The target was a bacterial AMMECR1 domain-containing protein, possibly a single domain of it.

Target sequence: MDILHPPERAFTIEELDPKNYGIIVISETGKQGLLLPDLEGVDTVEQQIMICQRKAGMSNSEKFYLKKFKVDRYPEE

Starting nanobody, numbered sequentially along the chain: QVQLVESGGGLVQAGGSLRLSCAASGRTISTYAMGWFRQAPGKEREFVAAISASEGNTYYADSVKGRFTISRDNAKNTVYLQMNSLKPEDTAVYYCAAIGLSGLMSRRDNNYGYWGQGTQVTVSS

The predicted pose of the binder on its target:
Amino acid sequence: MDILHPPERAFTIEELDPKNYGIIVISETGKQGLLLPDLEGVDTVEQQIMICQRKAGMSNSEKFYLKKFKVDRYPEE
Amino acid sequence: QVQLVESGGGLVQAGGSLRLSCAASGRTISTYAMGWFRQAPGKEREFVAAISASEGNTYYADSVKGRFTISRDNAKNTVYLQMNSLKPEDTAVYYCAAIGLSGLMSRRDNNYGYWGQGTQVTVSS
């Protein structure tokens, strides 16, 4: 079970960490993509963002902003 | 793909103002976070200011906060640095830079993939 902490805006790359923070990518047209932190094969901020953009169906030219969040992960119930 | 050309540098007395321009070509900069860095002789290049791709969020080095203002004009494909209350310590070559992938700002120069040639700013006492 994952408990997501309230997301907060992220403005700089230095605020992000694929291991410790999940992200939400939000386009100005309302498209959104989310990734949880600490995913196998997702090692960089750039990978996190690109995967979120693809999941949301964003084009490379779409403007977006980010939120970051922490997750508490609990073993089965 | 993106070419950046700075202008507006020059000699100015302490307390004066300058406005630097960074004209971009090759692609629109509307999806790029843009930054200004500077390098004085014998010193490492340092972060000055950045502006995000969306909504114009800005971030400044402490040494320039309240004196410098970064802005962008996407219609002109240009980024500006308004420098007020200039001090001799502001003397440096000023570089414009862009991050092409994320639209996020960064204080670290190695996250910026596109750079201009720089423009000299000299502040005299």
């Amino acid at each position: 079970m994952d408990i997501l902490h309230p997301p907060e805006r992220a403005f700089t790359i230095e605020e992000l960490d694929p291991k410790n923070y999940g992200i939400i990518v939000i386009s100005e047209t309302g498209k959104q993509g989310l990734l949880l932190p600490d995913l196998e094969g997702v090692d960089t901020v750039e990978q996190q963002i690109m995967i979120c953009q693809r999941k949301a169906g964003m084009s490379n030219s779409e403007k977006f902003y980010l939120k970051k969040f922490k997750v508490d992960r609990y073993p089965e119930e | 793909q993106v070419q950046l050309v700075e202008s507006g540098g020059g000699l100015v007395q302490a307390g004066g103002s300058l406005r630097l321009s960074c004209a971009a070509s090759g692609r629109t900069i509307s999806t790029y976070a843009m930054g200004w860095f500077r390098q004085a002789p014998g010193k490492e290049r340092e972060f000055v200011a950045a502006i995000s791709a969306s909504e114009g969020n800005t971030y400044y080095a402490d040494s320039v906060k309240g004196r410098f203002t970064i802005s962008r004009d996407n219609a002109k494909n240009t980024v500006y640095l308004q420098m007020n209350s200039l001090k001799p310590e502001d003397t440096a070559v000023y570089y414009c830079a862009a991050i092409g992938l994320s639209g996020l700002m960064s204080r670290r120069d190695n996250n910026y993939g596109y750079w201009g040639q720089g423009t000299q700013v000299t502040v005299s006492s």

All structures and effects described here were computed, not measured.

The first variant changed the nanobody's serine 102 to isoleucine, serine 106 to arginine and arginine 107 to glutamate, all in CDR3. Ser102 had grazed the target's Ile13, Ile49, Phe64 and Leu66, while Ser106 and the backbone of Arg107 hydrogen-bonded to its Glu14. Predicted affinity fell sharply from that of the starting design. No reliable binding arrangement emerged, though a new negative charge near Glu14 may have contributed.

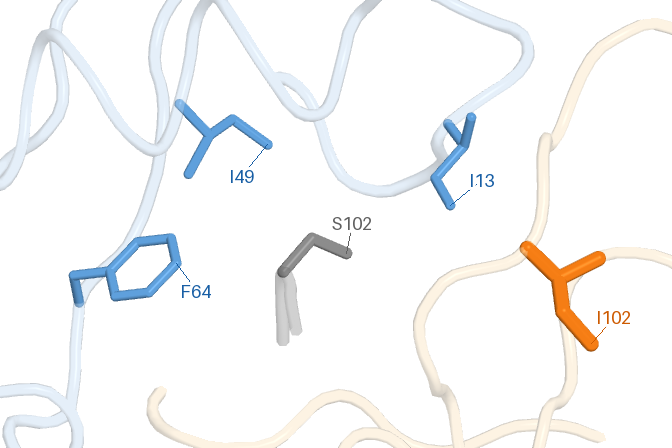
Serine 102 to isoleucine, overlaid on the earlier pose near the target's Ile13, Ile49 and Phe64, with the old side chain gray, the new one orange and target residues blue. Throughout, dashed lines are the polar contacts of just the one model drawn; only those that persist from model to model count as bonds in the text.

In CDR1, threonine 31, which rested against the target's Ser61, was changed to serine. Predicted affinity was essentially unchanged, and the starting design remained the running best. Ser31 only brushed Ser61, suggesting that the lost methyl group had mattered little.

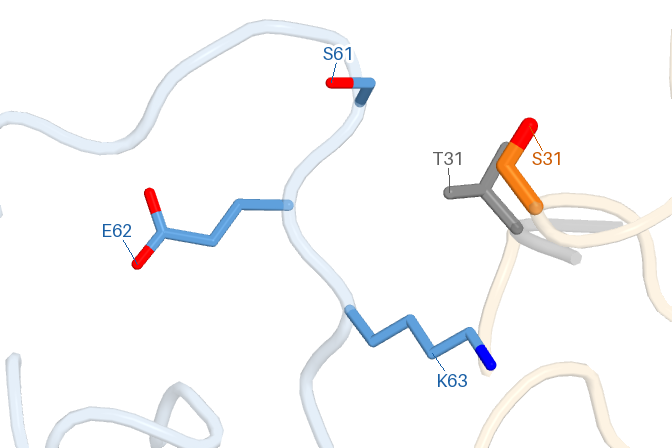
Threonine 31 to serine, with the target's Ser61, Glu62 and Lys63.

Next came serine 102 to leucine, glycine 103 to valine and methionine 105 to glycine. Ser102 had its light hydrophobic contacts, and Gly103 skimmed the target's Phe64. Met105 lay against the target's Phe11 and Thr12 and formed backbone-to-backbone hydrogen bonds with Phe11 and Ile13. The predicted effect was negative. The complex was uncertain, but a flexible glycine at 105 could have loosened that backbone pairing.

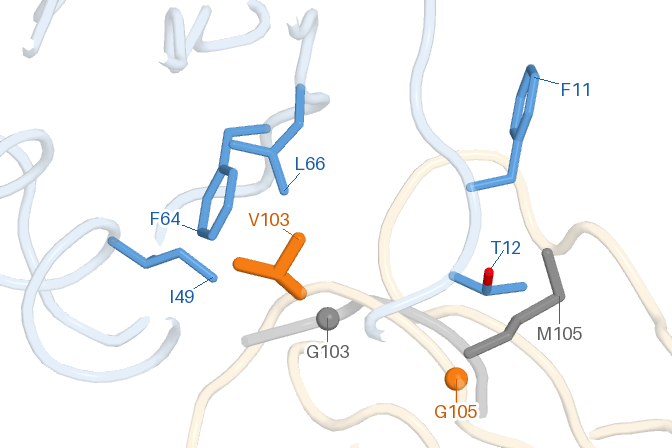
Methionine 105 to glycine and glycine 103 to valine, with the target's Phe11, Thr12, Ile49, Phe64 and Leu66.

Serine 54 to valine altered a CDR2 residue that scarcely reached the target's Phe64. This variant was predicted to bind more tightly and became the running best. Val54 packed against the target's Lys63 and Phe64, probably because its branched, nonpolar side chain covered that strand edge better.

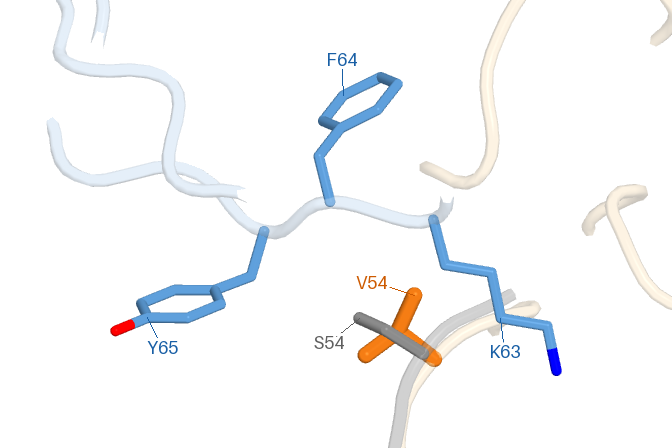
Serine 54 to valine, with the target's Lys63, Phe64 and Tyr65.

Asparagine 57 to lysine, isoleucine 99 to tryptophan and serine 106 to methionine were tried together. Asn57 had leaned on the target's Phe11, Ile99 had grazed its Ile13, and Ser106 had both contacted Ile13 and hydrogen-bonded to Glu14. Predicted affinity fell steeply. Without a dependable model, crowding near Ile13 and loss of the serine hydroxyl were only possible explanations.

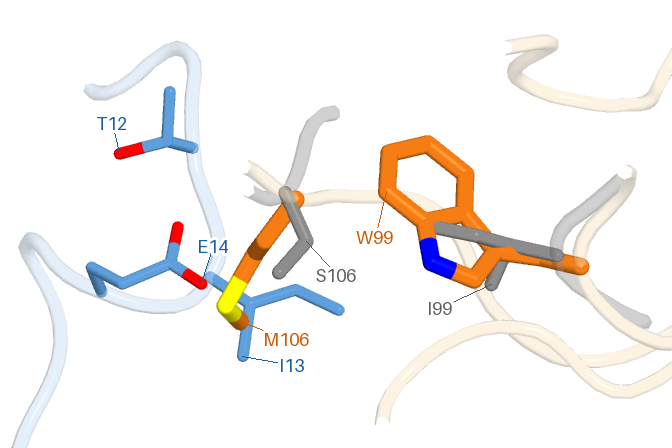
Isoleucine 99 to tryptophan and serine 106 to methionine, overlaid on the earlier pose near the target's Thr12, Ile13 and Glu14.

Serine 102, in faint contact with the target's Phe64, was then changed to glutamate alone. The predicted effect was strongly negative. The nanobody could not be placed with confidence, perhaps because a longer, charged side chain fitted poorly beside this hydrophobic patch.

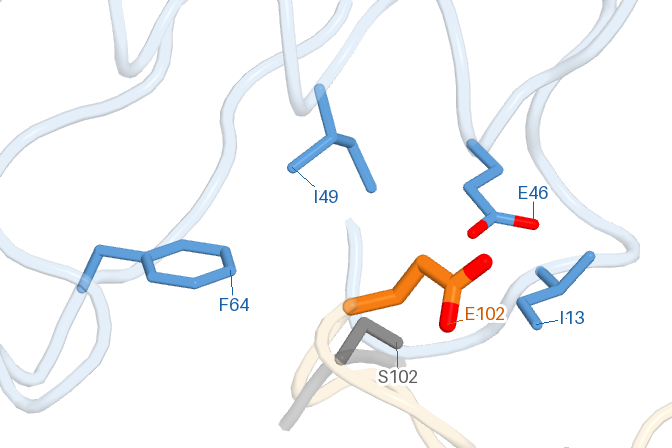
Serine 102 to glutamate, with the target's Ile13, Glu46, Ile49 and Phe64.

Another variant combined asparagine 57 to glutamine, leucine 101 to glutamate and glycine 103 to proline. The original residues had met the target's Phe11, Glu46 and, lightly, Phe64, respectively. The predicted effect was neutral, and the running best stood. Gln57 kept the Phe11 contact, Glu101 merely brushed the target's Asn60, and Pro103 settled against its Phe64 and Leu66. Gains and losses may have cancelled.

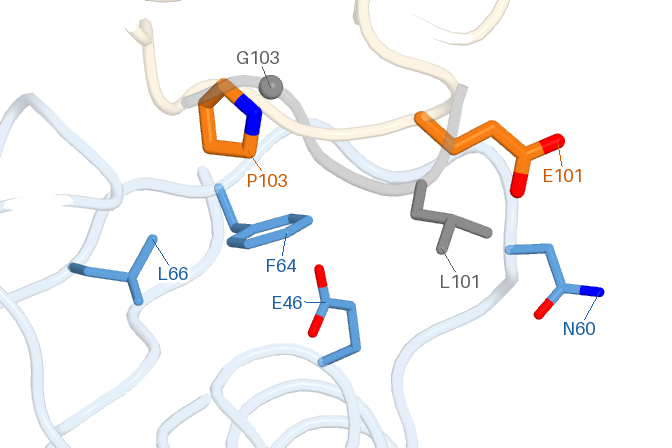
Glycine 103 to proline and leucine 101 to glutamate, with the target's Glu46, Asn60, Phe64 and Leu66.

Threonine 31 to leucine, leucine 101 to tyrosine and leucine 104 to isoleucine followed. Thr31 now only skimmed the target's Ser61, Leu101 lay against its Glu46, and Leu104 sat among its Phe11, Thr12, Ile13 and Leu66. Predicted affinity rose, and all three mutations joined Val54 in the running best. Leu31 packed against Ser61, Tyr101 reached the target's Ile13, Ile49 and Phe64, and Ile104 added its Leu16 to the earlier contacts. Fuller coverage of the hydrophobic surface was the likely reason, although the individual contributions were not separated.

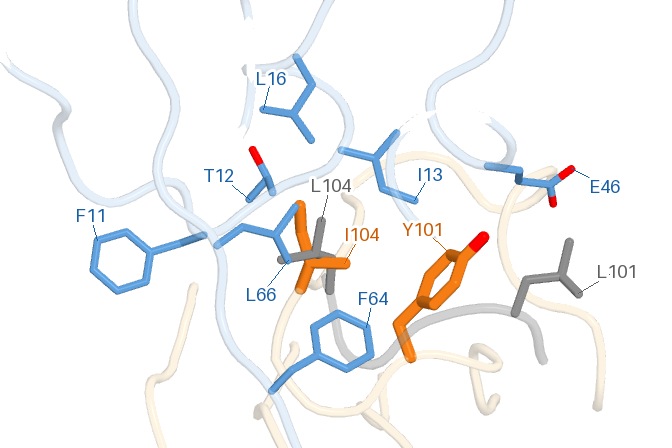
Leucine 104 to isoleucine and leucine 101 to tyrosine, with the target's Phe11, Thr12, Ile13, Leu16, Glu46, Phe64 and Leu66.

Arginine 107 to leucine replaced a residue that rested on the target's Glu14 and hydrogen-bonded to it through the backbone. The variant was predicted to bind more weakly. The backbone bond survived and the nanobody's Asn111 gained its own bond to Glu14, but the packing at 107 disappeared. Arginine's long, positive side chain probably suited the acidic neighbor better.

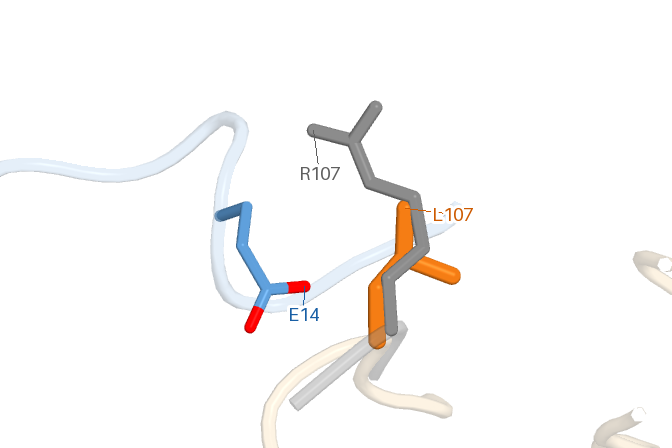
Arginine 107 to leucine, with the target's Glu14.

The next mutations were valine 54 to glycine, methionine 105 to phenylalanine and arginine 107 to proline. Val54 had covered the target's Lys63, Phe64 and Tyr65, Met105 had paired with its Phe11 and Ile13, and Arg107 had held its Glu14. A large fall in predicted affinity resulted, with no trustworthy complex. Glycine removed a packing side chain and proline lacks a backbone NH to donate, so either could have contributed.

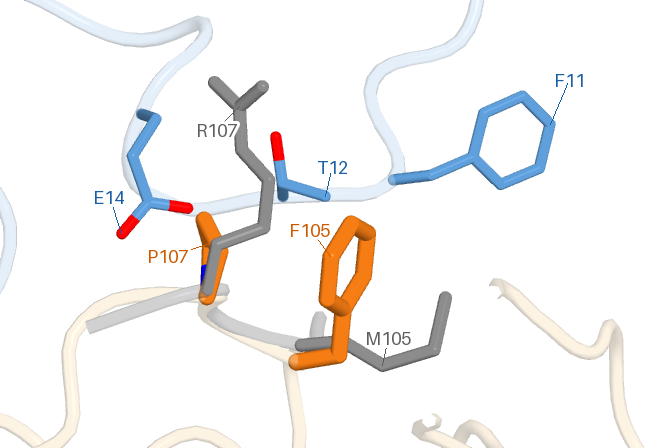
Methionine 105 to phenylalanine and arginine 107 to proline, overlaid on the earlier pose near the target's Phe11, Thr12 and Glu14.

Methionine 105 to threonine was paired with asparagine 111 to glutamine. Besides its backbone bonds, Met105 had packed against the target's Phe11, and Asn111 against its Ile13. This variant was predicted to bind much more weakly. The backbone bonds and Ile13 contact persisted, and the nanobody's Arg108 even gained a salt bridge to the target's Glu14. Thr105 no longer packed against Phe11, a plausible but unisolated cause.

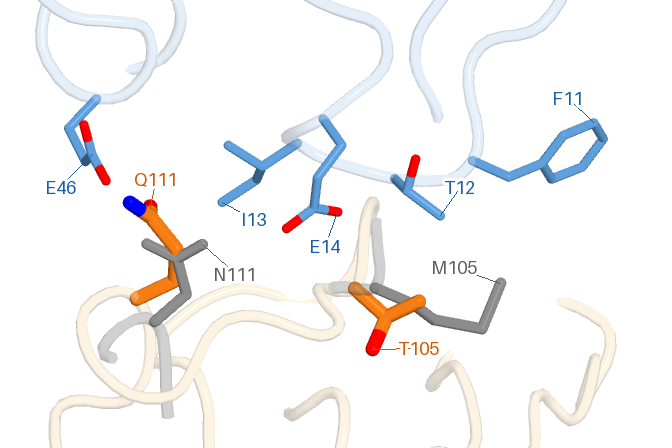
Methionine 105 to threonine and asparagine 111 to glutamine, with the target's Phe11, Thr12, Ile13, Glu14 and Glu46.

Serine 30 to aspartate and isoleucine 99 to leucine changed residues that had only grazed the target's Lys63 and Ile13, respectively. The predicted effect was positive, and both were carried into the running best. Asp30 made a backbone hydrogen bond to Lys63, and Leu99 packed against Ile13. Either firmer contact could have helped, as could a negative charge near the lysine.

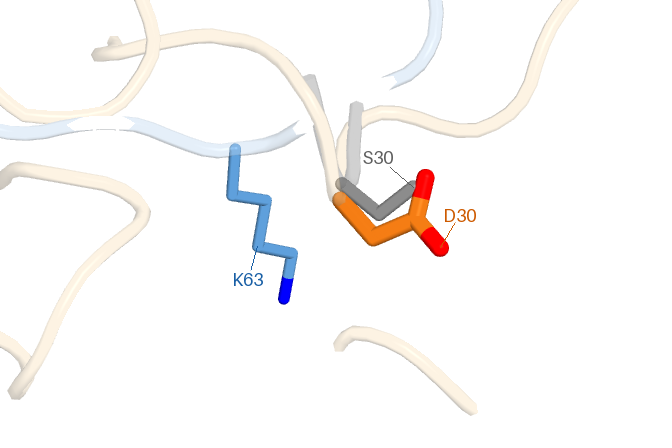
Serine 30 to aspartate, with the target's Lys63.

Aspartate 30 to lysine, tyrosine 101 to leucine and serine 102 to isoleucine came next. Asp30 had bonded to the target's Lys63, and Tyr101 had covered its Ile13, Ile49 and Phe64. Ser102 by now lay against Lys63 and hydrogen-bonded to the Phe64 backbone. Predicted affinity fell a long way. No credible arrangement was found, so charge repulsion, the lost ring and the lost hydroxyl all remained candidates.

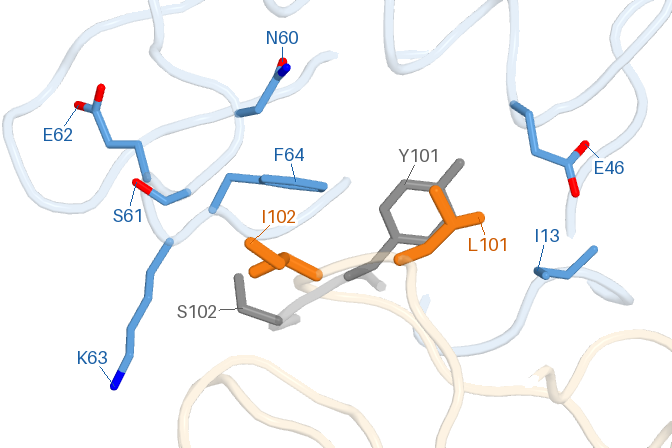
Tyrosine 101 to leucine and serine 102 to isoleucine, with the target's Ile13, Glu46, Asn60, Ser61, Glu62, Lys63 and Phe64.

Tyrosine 101 to serine, on its own, removed the ring that spanned the target's Ile13, Ile49 and Phe64. The nanobody was predicted to bind far more weakly. Ser101 hardly reached Phe64, and although Val54 gained contact with the target's Lys63, hydrogen bonds from Asp30, Asn57 and Gly103 to the target's Lys63, Arg9 and Phe64 vanished. Earlier designs had managed without the ring, but here it seemed to steady the wider interface.

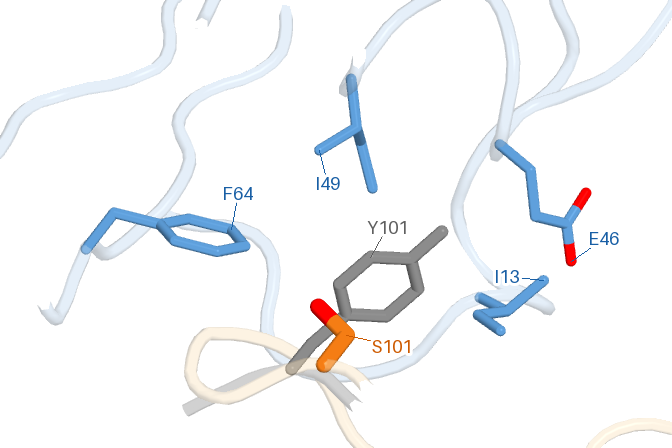
Tyrosine 101 to serine, with the target's Ile13, Glu46, Ile49 and Phe64.

Serine 102 to alanine was combined with asparagine 111 to tyrosine. Ser102 had engaged the target's Lys63 and Phe64 backbone, and Asn111 its Ile13. The predicted effect was heavily negative. Ala102 lost the hydrogen bond, and Tyr111 kept contact with Ile13 while Leu99 and Tyr101 lost theirs. Asp30 also released Lys63, though Val54 gained packing on Lys63 and Phe64. The missing hydroxyl or displacement by the new ring could have been responsible.

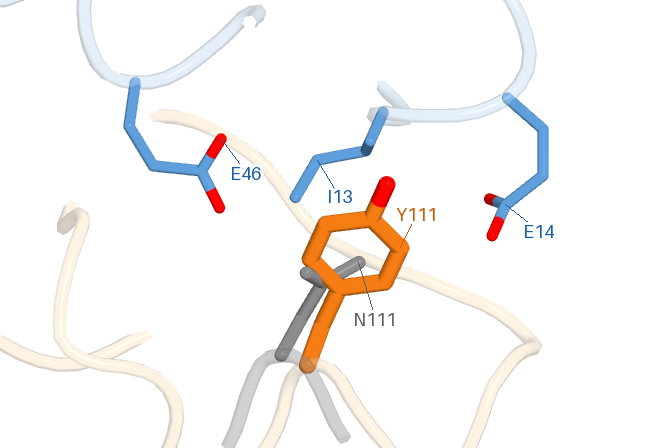
Asparagine 111 to tyrosine, with the target's Ile13, Glu14 and Glu46.

Serine 106 to histidine was tried with arginine 108 to lysine. Ser106 had touched the target's Ile13 and bonded to its Glu14, against which Arg108 also rested. Predicted affinity fell markedly. The binding geometry was unresolved, but histidine may have been too bulky for the serine's place.

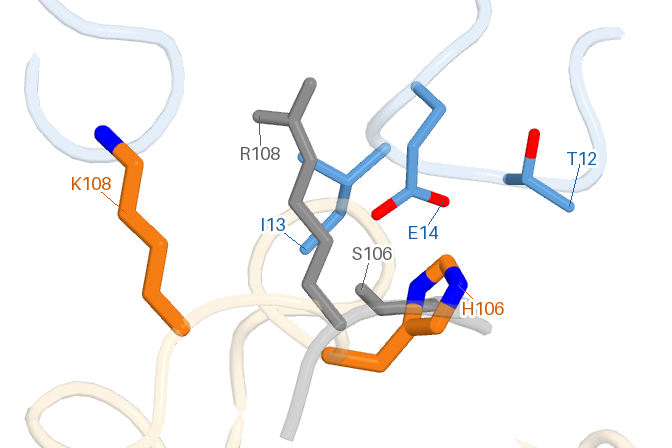
Serine 106 to histidine and arginine 108 to lysine, overlaid on the earlier pose near the target's Thr12, Ile13 and Glu14.

The best design overall carried Asp30, Leu31, Val54, Leu99, Tyr101 and Ile104. Its interface was modelled with confidence, and it was predicted to bind far more tightly than the starting nanobody.

Final sequence: QVQLVESGGGLVQAGGSLRLSCAASGRTIDLYAMGWFRQAPGKEREFVAAISAVEGNTYYADSVKGRFTISRDNAKNTVYLQMNSLKPEDTAVYYCAALGYSGIMSRRDNNYGYWGQGTQVTVSS

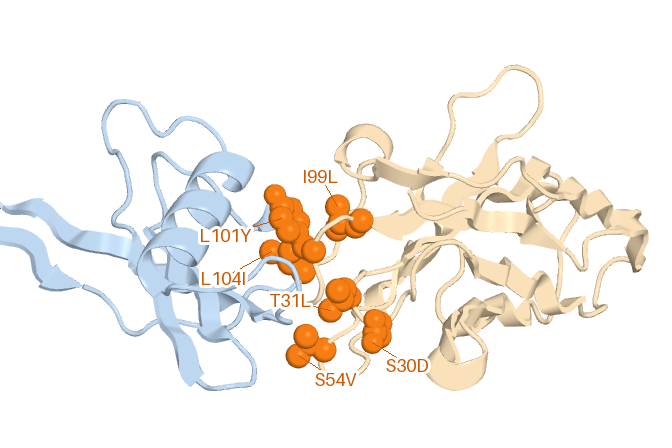
The whole final complex, with the target pale blue, the nanobody pale orange and the side chains that differ from the start as orange spheres.

The predictions favored a binder whose CDR3 covered the target's hydrophobic Phe11, Ile13, Leu16, Ile49, Phe64 and Leu66, using an aromatic ring at 101 and aliphatic side chains at 99 and 104. Backbone pairing anchored this loop, with Gly103 bonded to the target's Phe64 and Met105 to its Phe11 and Ile13. Small, hydrogen-bonding serines suited 102 and 106, and arginines suited 107 and 108 beside the target's Glu14. At the edges, the predictions favored valine at 54 and, as parts of combinations, Asp30 and Leu31 near the target's Lys63, while Glu55 retained its salt bridge to the target's Arg9.

The clearest changes to avoid were glutamate at 102, serine at 101 and leucine at 107. Every variant that replaced Met105, Ser106 or Asn111 also lowered predicted affinity, although each carried other mutations too.